Side-chain edits in a minibinder against an Rrf2 family regulator

The surface covered by the binder lay on an Rrf2 family transcriptional regulator from Bacillota. It comprised a helical face, where charged and polar side chains surrounded a few hydrophobic ones, and an adjoining patch of strands and loop. The binder, 94 residues long, met this surface with its first two helices and the loop between them.

Target sequence: MNITTRGQYGVRAVFELAMRYGQGAVPLREVARRQNLPDNYLEQLMGPLRKAGLVRSVRGAQGGYMLARDPAEITVGDVLRVLEGPITPVDCAGGDAGASACCPDGEACTVRSVWVRIRDAVNEVVDSITFEDLRRQELERRSRRGLVYYI

Starting binder sequence: GESREERLKRLQKEFMDTTAEMLSDDLDEDEEKMDLSLEEYKIVFNIYDPMLEGKITKETVKNLKKYYDIIKDYKSKKAIKLKKTTEKLIELLQ

Nothing here was measured experimentally; all structures and binding outcomes were computed. Each trial edited the best design so far, called the parent, and its edits were carried forward only if they improved on it. Edits always refer to the binder.

Trial 1 made L23D in the first helix, where the leucine grazed target E43 and Q44. As a result, much predicted affinity was lost. The variant could not be placed reliably on the target, perhaps because the new carboxylate lay too near that of target E43.

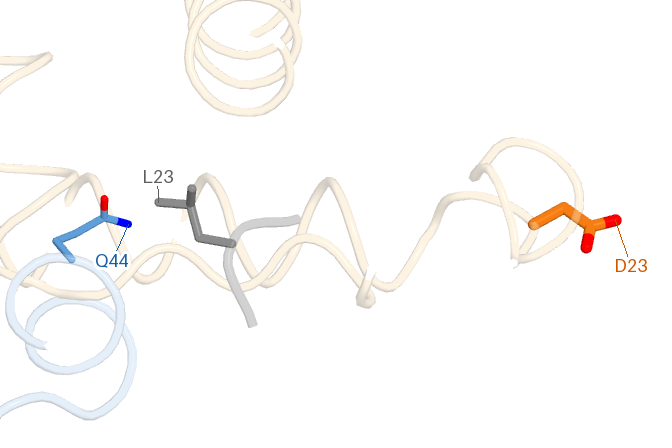
L23D laid onto the parent's pose near target Q44, with the old side chain in gray, the new one in orange and the target residue in blue. Throughout, dashed lines are the polar contacts of just the one model drawn; some don't hold up in repeat predictions, and the text doesn't count them.

Trial 2 introduced Y41E+N46Y in the second helix. Binder Y41 had rested against target G47, P48 and K51, while binder N46 only brushed target R6. The computed effect on binding was strongly unfavorable. No dependable pose emerged, plausibly because a charged side chain made a poor cover for the glycine and proline surface, although either edit could have contributed.

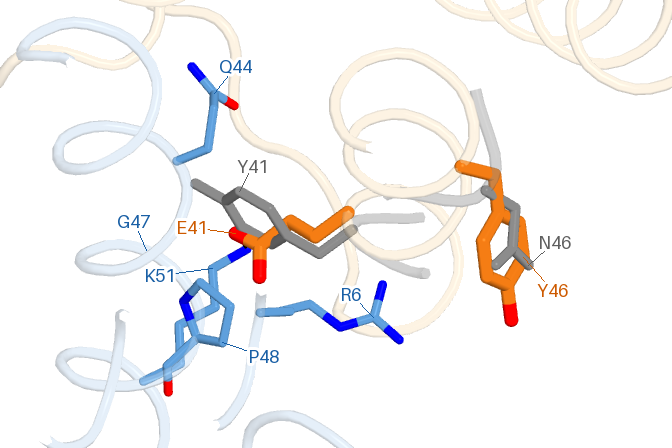
Y41E+N46Y with target R6, Q44, G47, P48 and K51.

Trial 3 evaluated L23I+N46Y, replacing the light contacts with target E43 and Q44 and with target R6, respectively. This binder was predicted to bind about as strongly as the parent, which was retained. The isoleucine packed against target E43 and Q44, while the tyrosine still hardly reached R6. That N46Y was tolerated here pointed to Y41E as the likelier cause of the preceding loss.

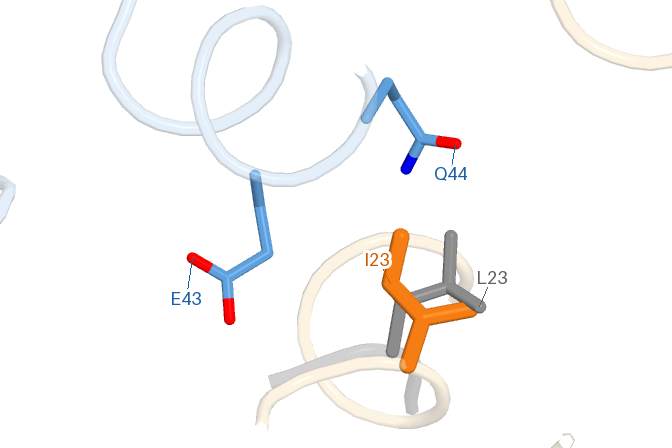
L23I beside target E43 and Q44.

In trial 4, A20L+Y41T replaced a first-helix alanine lying against target N40 and E43, along with the tyrosine over target G47, P48 and K51. The pair severely compromised predicted affinity. The complex was too uncertain to interpret, but leucine may have crowded a tight space, and threonine may have been too short to replace the ring.

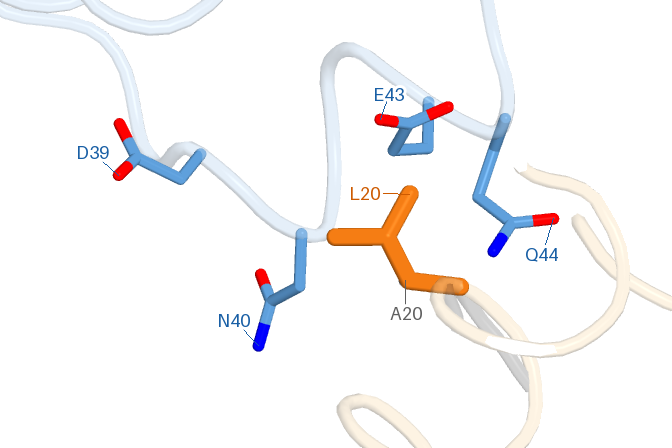
A20L laid onto the parent's pose, with target D39, N40, E43 and Q44.

Trial 5, A20E+D25G, changed the same alanine and a loop aspartate. Binder D25 had formed a salt bridge with target R50, hydrogen bonds to target S57 and Y65, and a backbone hydrogen bond to target R59. Predicted binding was sharply down, and the binder's position became unclear. Glutamate may have been repelled by target E43, while glycine would have removed the side-chain bonds and loosened the loop.

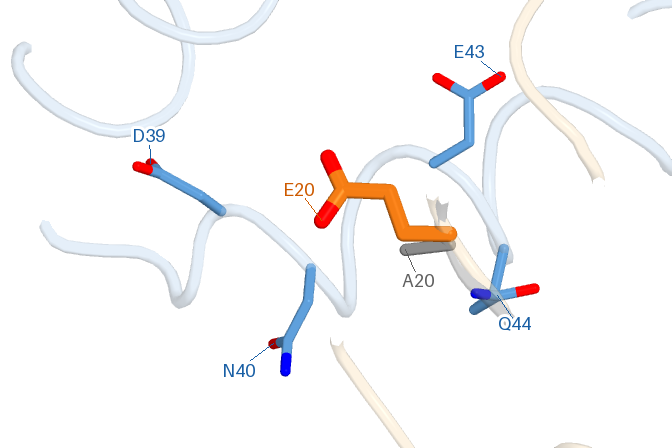
A20E among target D39, N40, E43 and Q44.

Trial 6 made Y48R in the second helix, where the tyrosine lay against target Y41 and Q44 and hydrogen-bonded to the latter. With this edit, modelled affinity was lost. No trustworthy arrangement was found; a flexible, charged arginine was probably a poor substitute for a flat ring at this site.

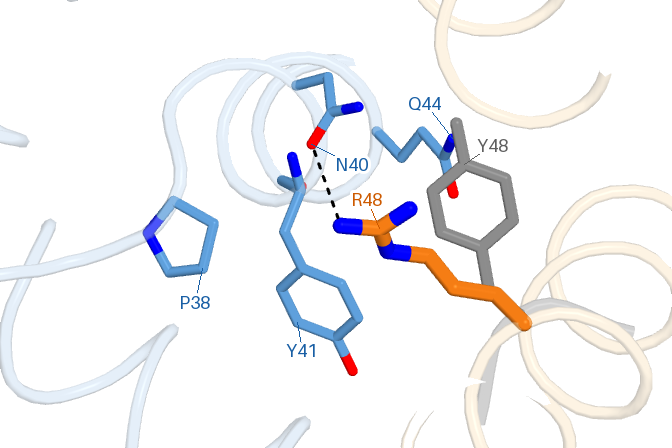
Y48R with target P38, N40, Y41 and Q44.

Trial 7 combined D25L+Y48H, replacing the aspartate bonded to target R50, S57 and Y65 and the tyrosine on target Y41 and Q44. The predicted effect was favorable, and the variant became the parent. Binder L25 gave up the polar bonds and packed against target S57 and Y65, while binder H48 preserved the tyrosine's packing and its hydrogen bond to target Q44. The strand patch may have preferred a nonpolar partner, which costs less to strip of water, but the two edits were not tested separately.

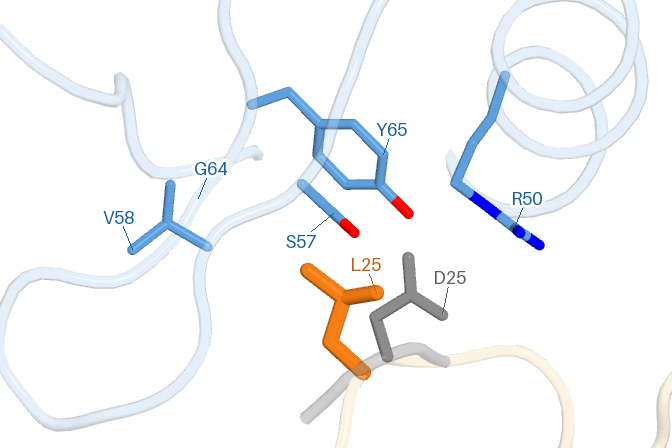
D25L with target R50, S57, V58, G64 and Y65.

Trial 8 evaluated A20M+D26E, at the alanine facing target N40 and E43 and a loop aspartate that skimmed target R59. This binder was expected to bind more weakly than the parent. The methionine additionally reached target Y41 and Q44, and the glutamate hydrogen-bonded to the backbone of target L28, but binder F45 and H48 both lost their packing against target Y41. Bulk at position 20 may therefore have won new contacts by displacing better ones.

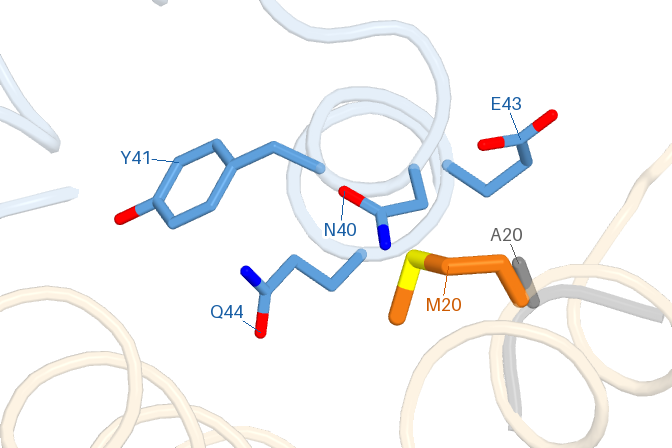
A20M with target N40, Y41, E43 and Q44.

In trial 9, L25H+S37R altered two loop residues, the leucine on target S57 and Y65 and a serine at the fringe of target K51. The pair left predicted affinity about unchanged and was not kept. The histidine retained the leucine's packing, extended it to target L28 and G64, and hydrogen-bonded to target E43, while the arginine stayed peripheral. Binder D26 also gained a hydrogen bond to the backbone of target G60, and binder D28 a salt bridge with target R59. These polar bonds may only have repaid the cost of displacing water.

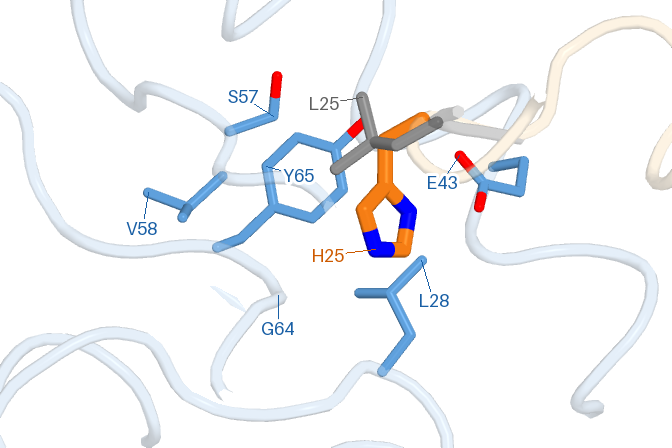
L25H with target L28, E43, S57, V58, G64 and Y65.

Trial 10 made L36F at a loop residue that held target K51 through a backbone hydrogen bond. Computed binding was essentially flat, so the parent stood. The phenylalanine kept that bond and added nothing, as might be expected where the main chain supplies the contact.

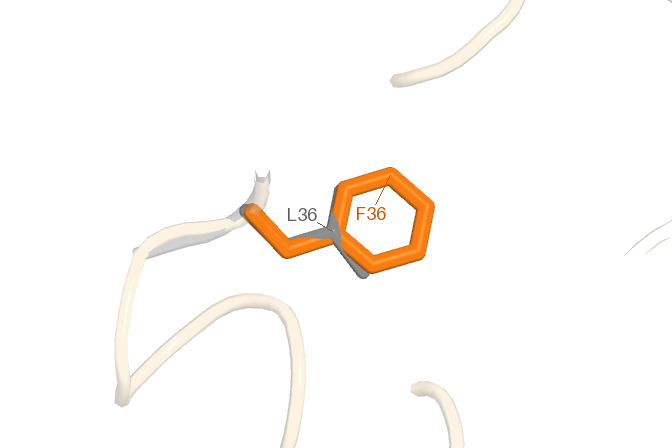
L36F, with no target residue near enough to be drawn.

Trial 11 made Y41M alone, replacing the binder ring that in this parent covered target Q44, G47, P48 and K51. As a result, predicted affinity fell. Methionine kept the other contacts but no longer reached target Q44, suggesting that a flexible hydrophobic chain reproduced only part of the tyrosine's fit.

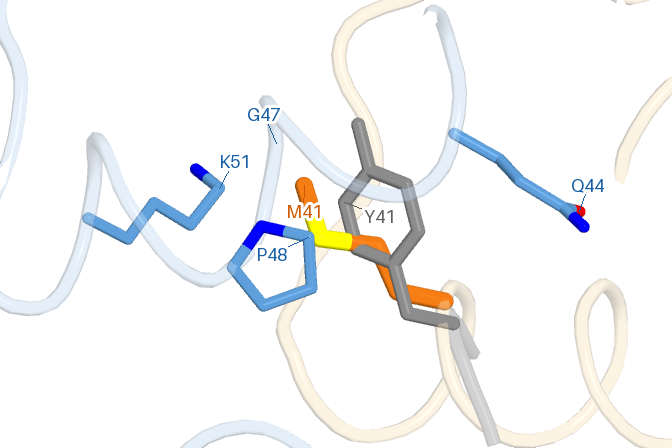
Y41M with target Q44, G47, P48 and K51.

Trial 12 introduced L38N+M51F in the second helix. The leucine had leaned on target P48 and K51, whereas the methionine had no lasting contact with the target. The modelled effect on binding was favorable, and both edits passed into the parent. Binder N38 only grazed the leucine's former partners and F51 remained off the interface, so the contacts did not explain the gain. An effect on the binder's own helix or internal packing was possible from either edit.

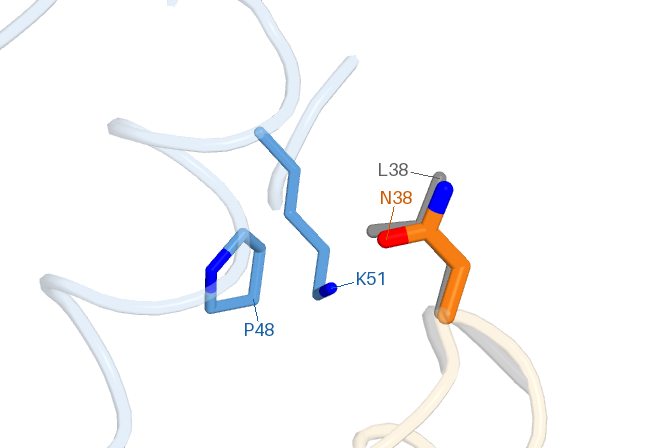
L38N near target P48 and K51.

Trial 13 evaluated F15N, at a first-helix position without persistent target contact. This binder was predicted to bind more strongly than the parent and replaced it. The asparagine did not engage the target either, but binder S24 gained a backbone hydrogen bond to target E43, and binder H48 ceased packing against target Y41. The benefit was presumably indirect, perhaps through a small change in how the first helix sat.

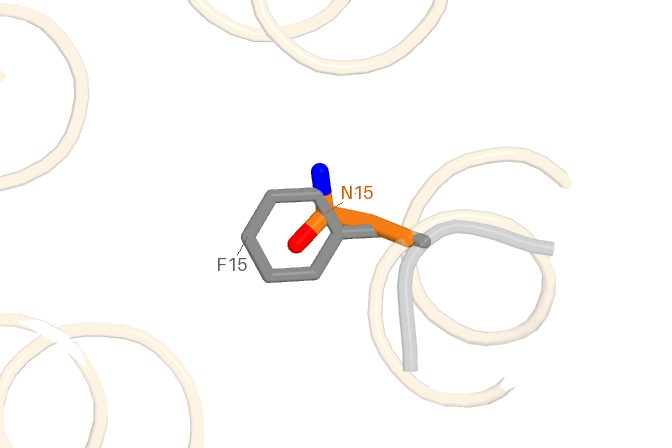
F15N, with no target residue within drawing range.

In trial 14, L25I+F45L changed the leucine then lying on target S57, G64 and Y65, and a second-helix phenylalanine nestled among target R6, Y41, Q44, L45 and P48. The pair greatly compromised computed affinity. The isoleucine kept the strand contacts and added a backbone hydrogen bond to target R59, but the new leucine fell short of target P48. Binder V44 and D49 gained packing on target Q44 and R6, respectively, while binder S24 lost its bond to target E43. Removal of the ring seemed the likelier cause, though it was not isolated.

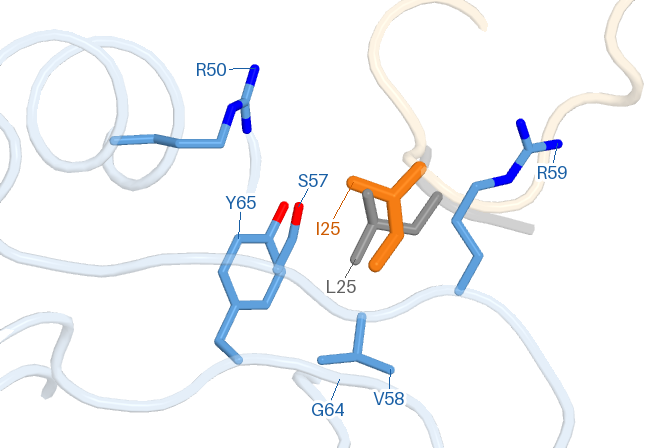
L25I with target R50, S57, V58, R59, G64 and Y65.

Trial 15, M16K+L52Q, replaced two hydrophobic residues, one from each helix, that lay against target Y41; the methionine also touched target N40. Predicted binding was far down, with no well-defined complex. The polar replacements probably stripped the nonpolar cover from the target's tyrosine, although their separate shares were unknown.

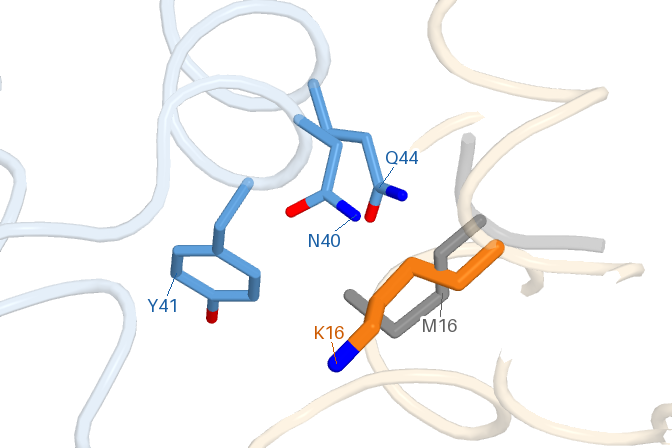
M16K with target N40, Y41 and Q44.

Trial 16 made Y41V at the binder tyrosine spanning target Q44, G47, P48 and K51. A large amount of modelled affinity was lost as a result. Valine touched only target P48, and although binder V44 gained contact with target Q44, binder S24 lost its bond to target E43. The short, branched side chain apparently could not span this stretch of helix.

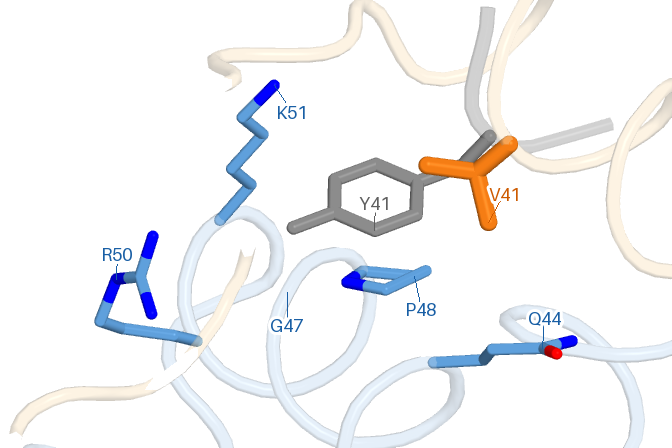
Y41V with target Q44, G47, P48, R50 and K51.

Trial 17 made Y41F, removing just the hydroxyl from the same ring over target Q44, G47, P48 and K51. The predicted effect was strongly unfavorable, and the binder could not be positioned with confidence. The parent showed no hydrogen bond from this hydroxyl to the target, so its contacts left the loss unexplained. An aromatic ring alone appeared insufficient.

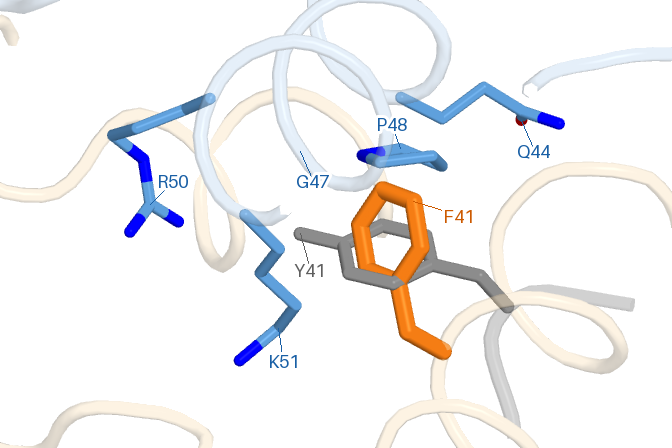
Y41F laid onto the parent's pose, with target Q44, G47, P48, R50 and K51.

Trial 18 evaluated K33R+D49F. Binder K33 sat in the loop near the similarly charged target R59, while binder D49, in the second helix, formed a salt bridge with target R6 and both hydrogen-bonded to and packed against target Y41. This binder was predicted to bind far more weakly than the parent, and it yielded no reliable pose. Phenylalanine could make neither polar bond, a more plausible cause than the charge-preserving K33R, although the edits were tested only together.

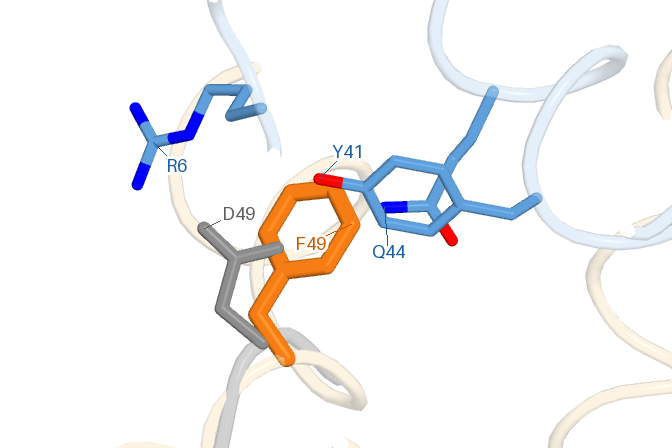
D49F laid onto the parent's pose, with target R6, Y41 and Q44.

The best design overall was the one from trial 13, carrying F15N+D25L+L38N+Y48H+M51F. It was predicted to bind far better than the starting design, and its interface was modelled with confidence.

Final binder sequence: GESREERLKRLQKENMDTTAEMLSLDLDEDEEKMDLSNEEYKIVFNIHDPFLEGKITKETVKNLKKYYDIIKDYKSKKAIKLKKTTEKLIELLQ

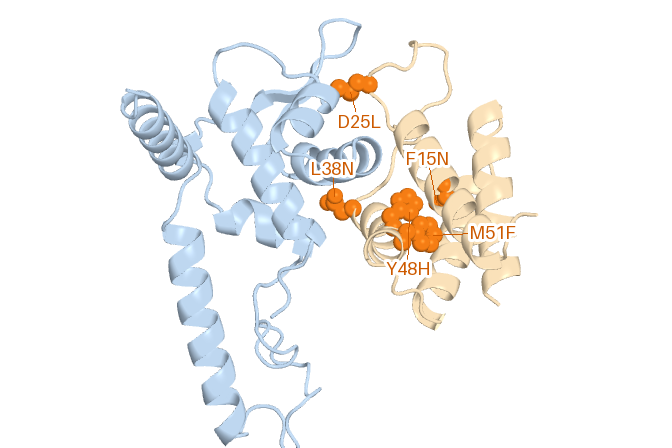
The whole final complex, with the target in pale blue, the binder in pale orange and the side chains that differ from the start as orange spheres.

Taken together, the predictions favored a binder anchored by its second helix. The clearest preference was for tyrosine at binder position 41, across target Q44, G47, P48 and K51, where methionine, valine and even phenylalanine each did worse as single edits. Paired edits suggested, less directly, keeping phenylalanine at 45 to reach target P48, aspartate at 49 for target R6 and Y41, and hydrophobic residues at 16 and 52 around target Y41. At binder position 48, a ring able to hydrogen-bond to target Q44, histidine or tyrosine, was preferred to arginine.

In the first helix and loop, the predictions favored a small alanine at 20, leucine or isoleucine at 23, and leucine or histidine at 25 against the target's strands. They also favored asparagine at 15 and the pair N38 and F51, although these binder residues had little or no target contact. They weighed against designs that placed acidic side chains at 20 or 23 near target E43, added bulk at 20, or shrank the rings at 41 and 45, even when new contacts appeared elsewhere.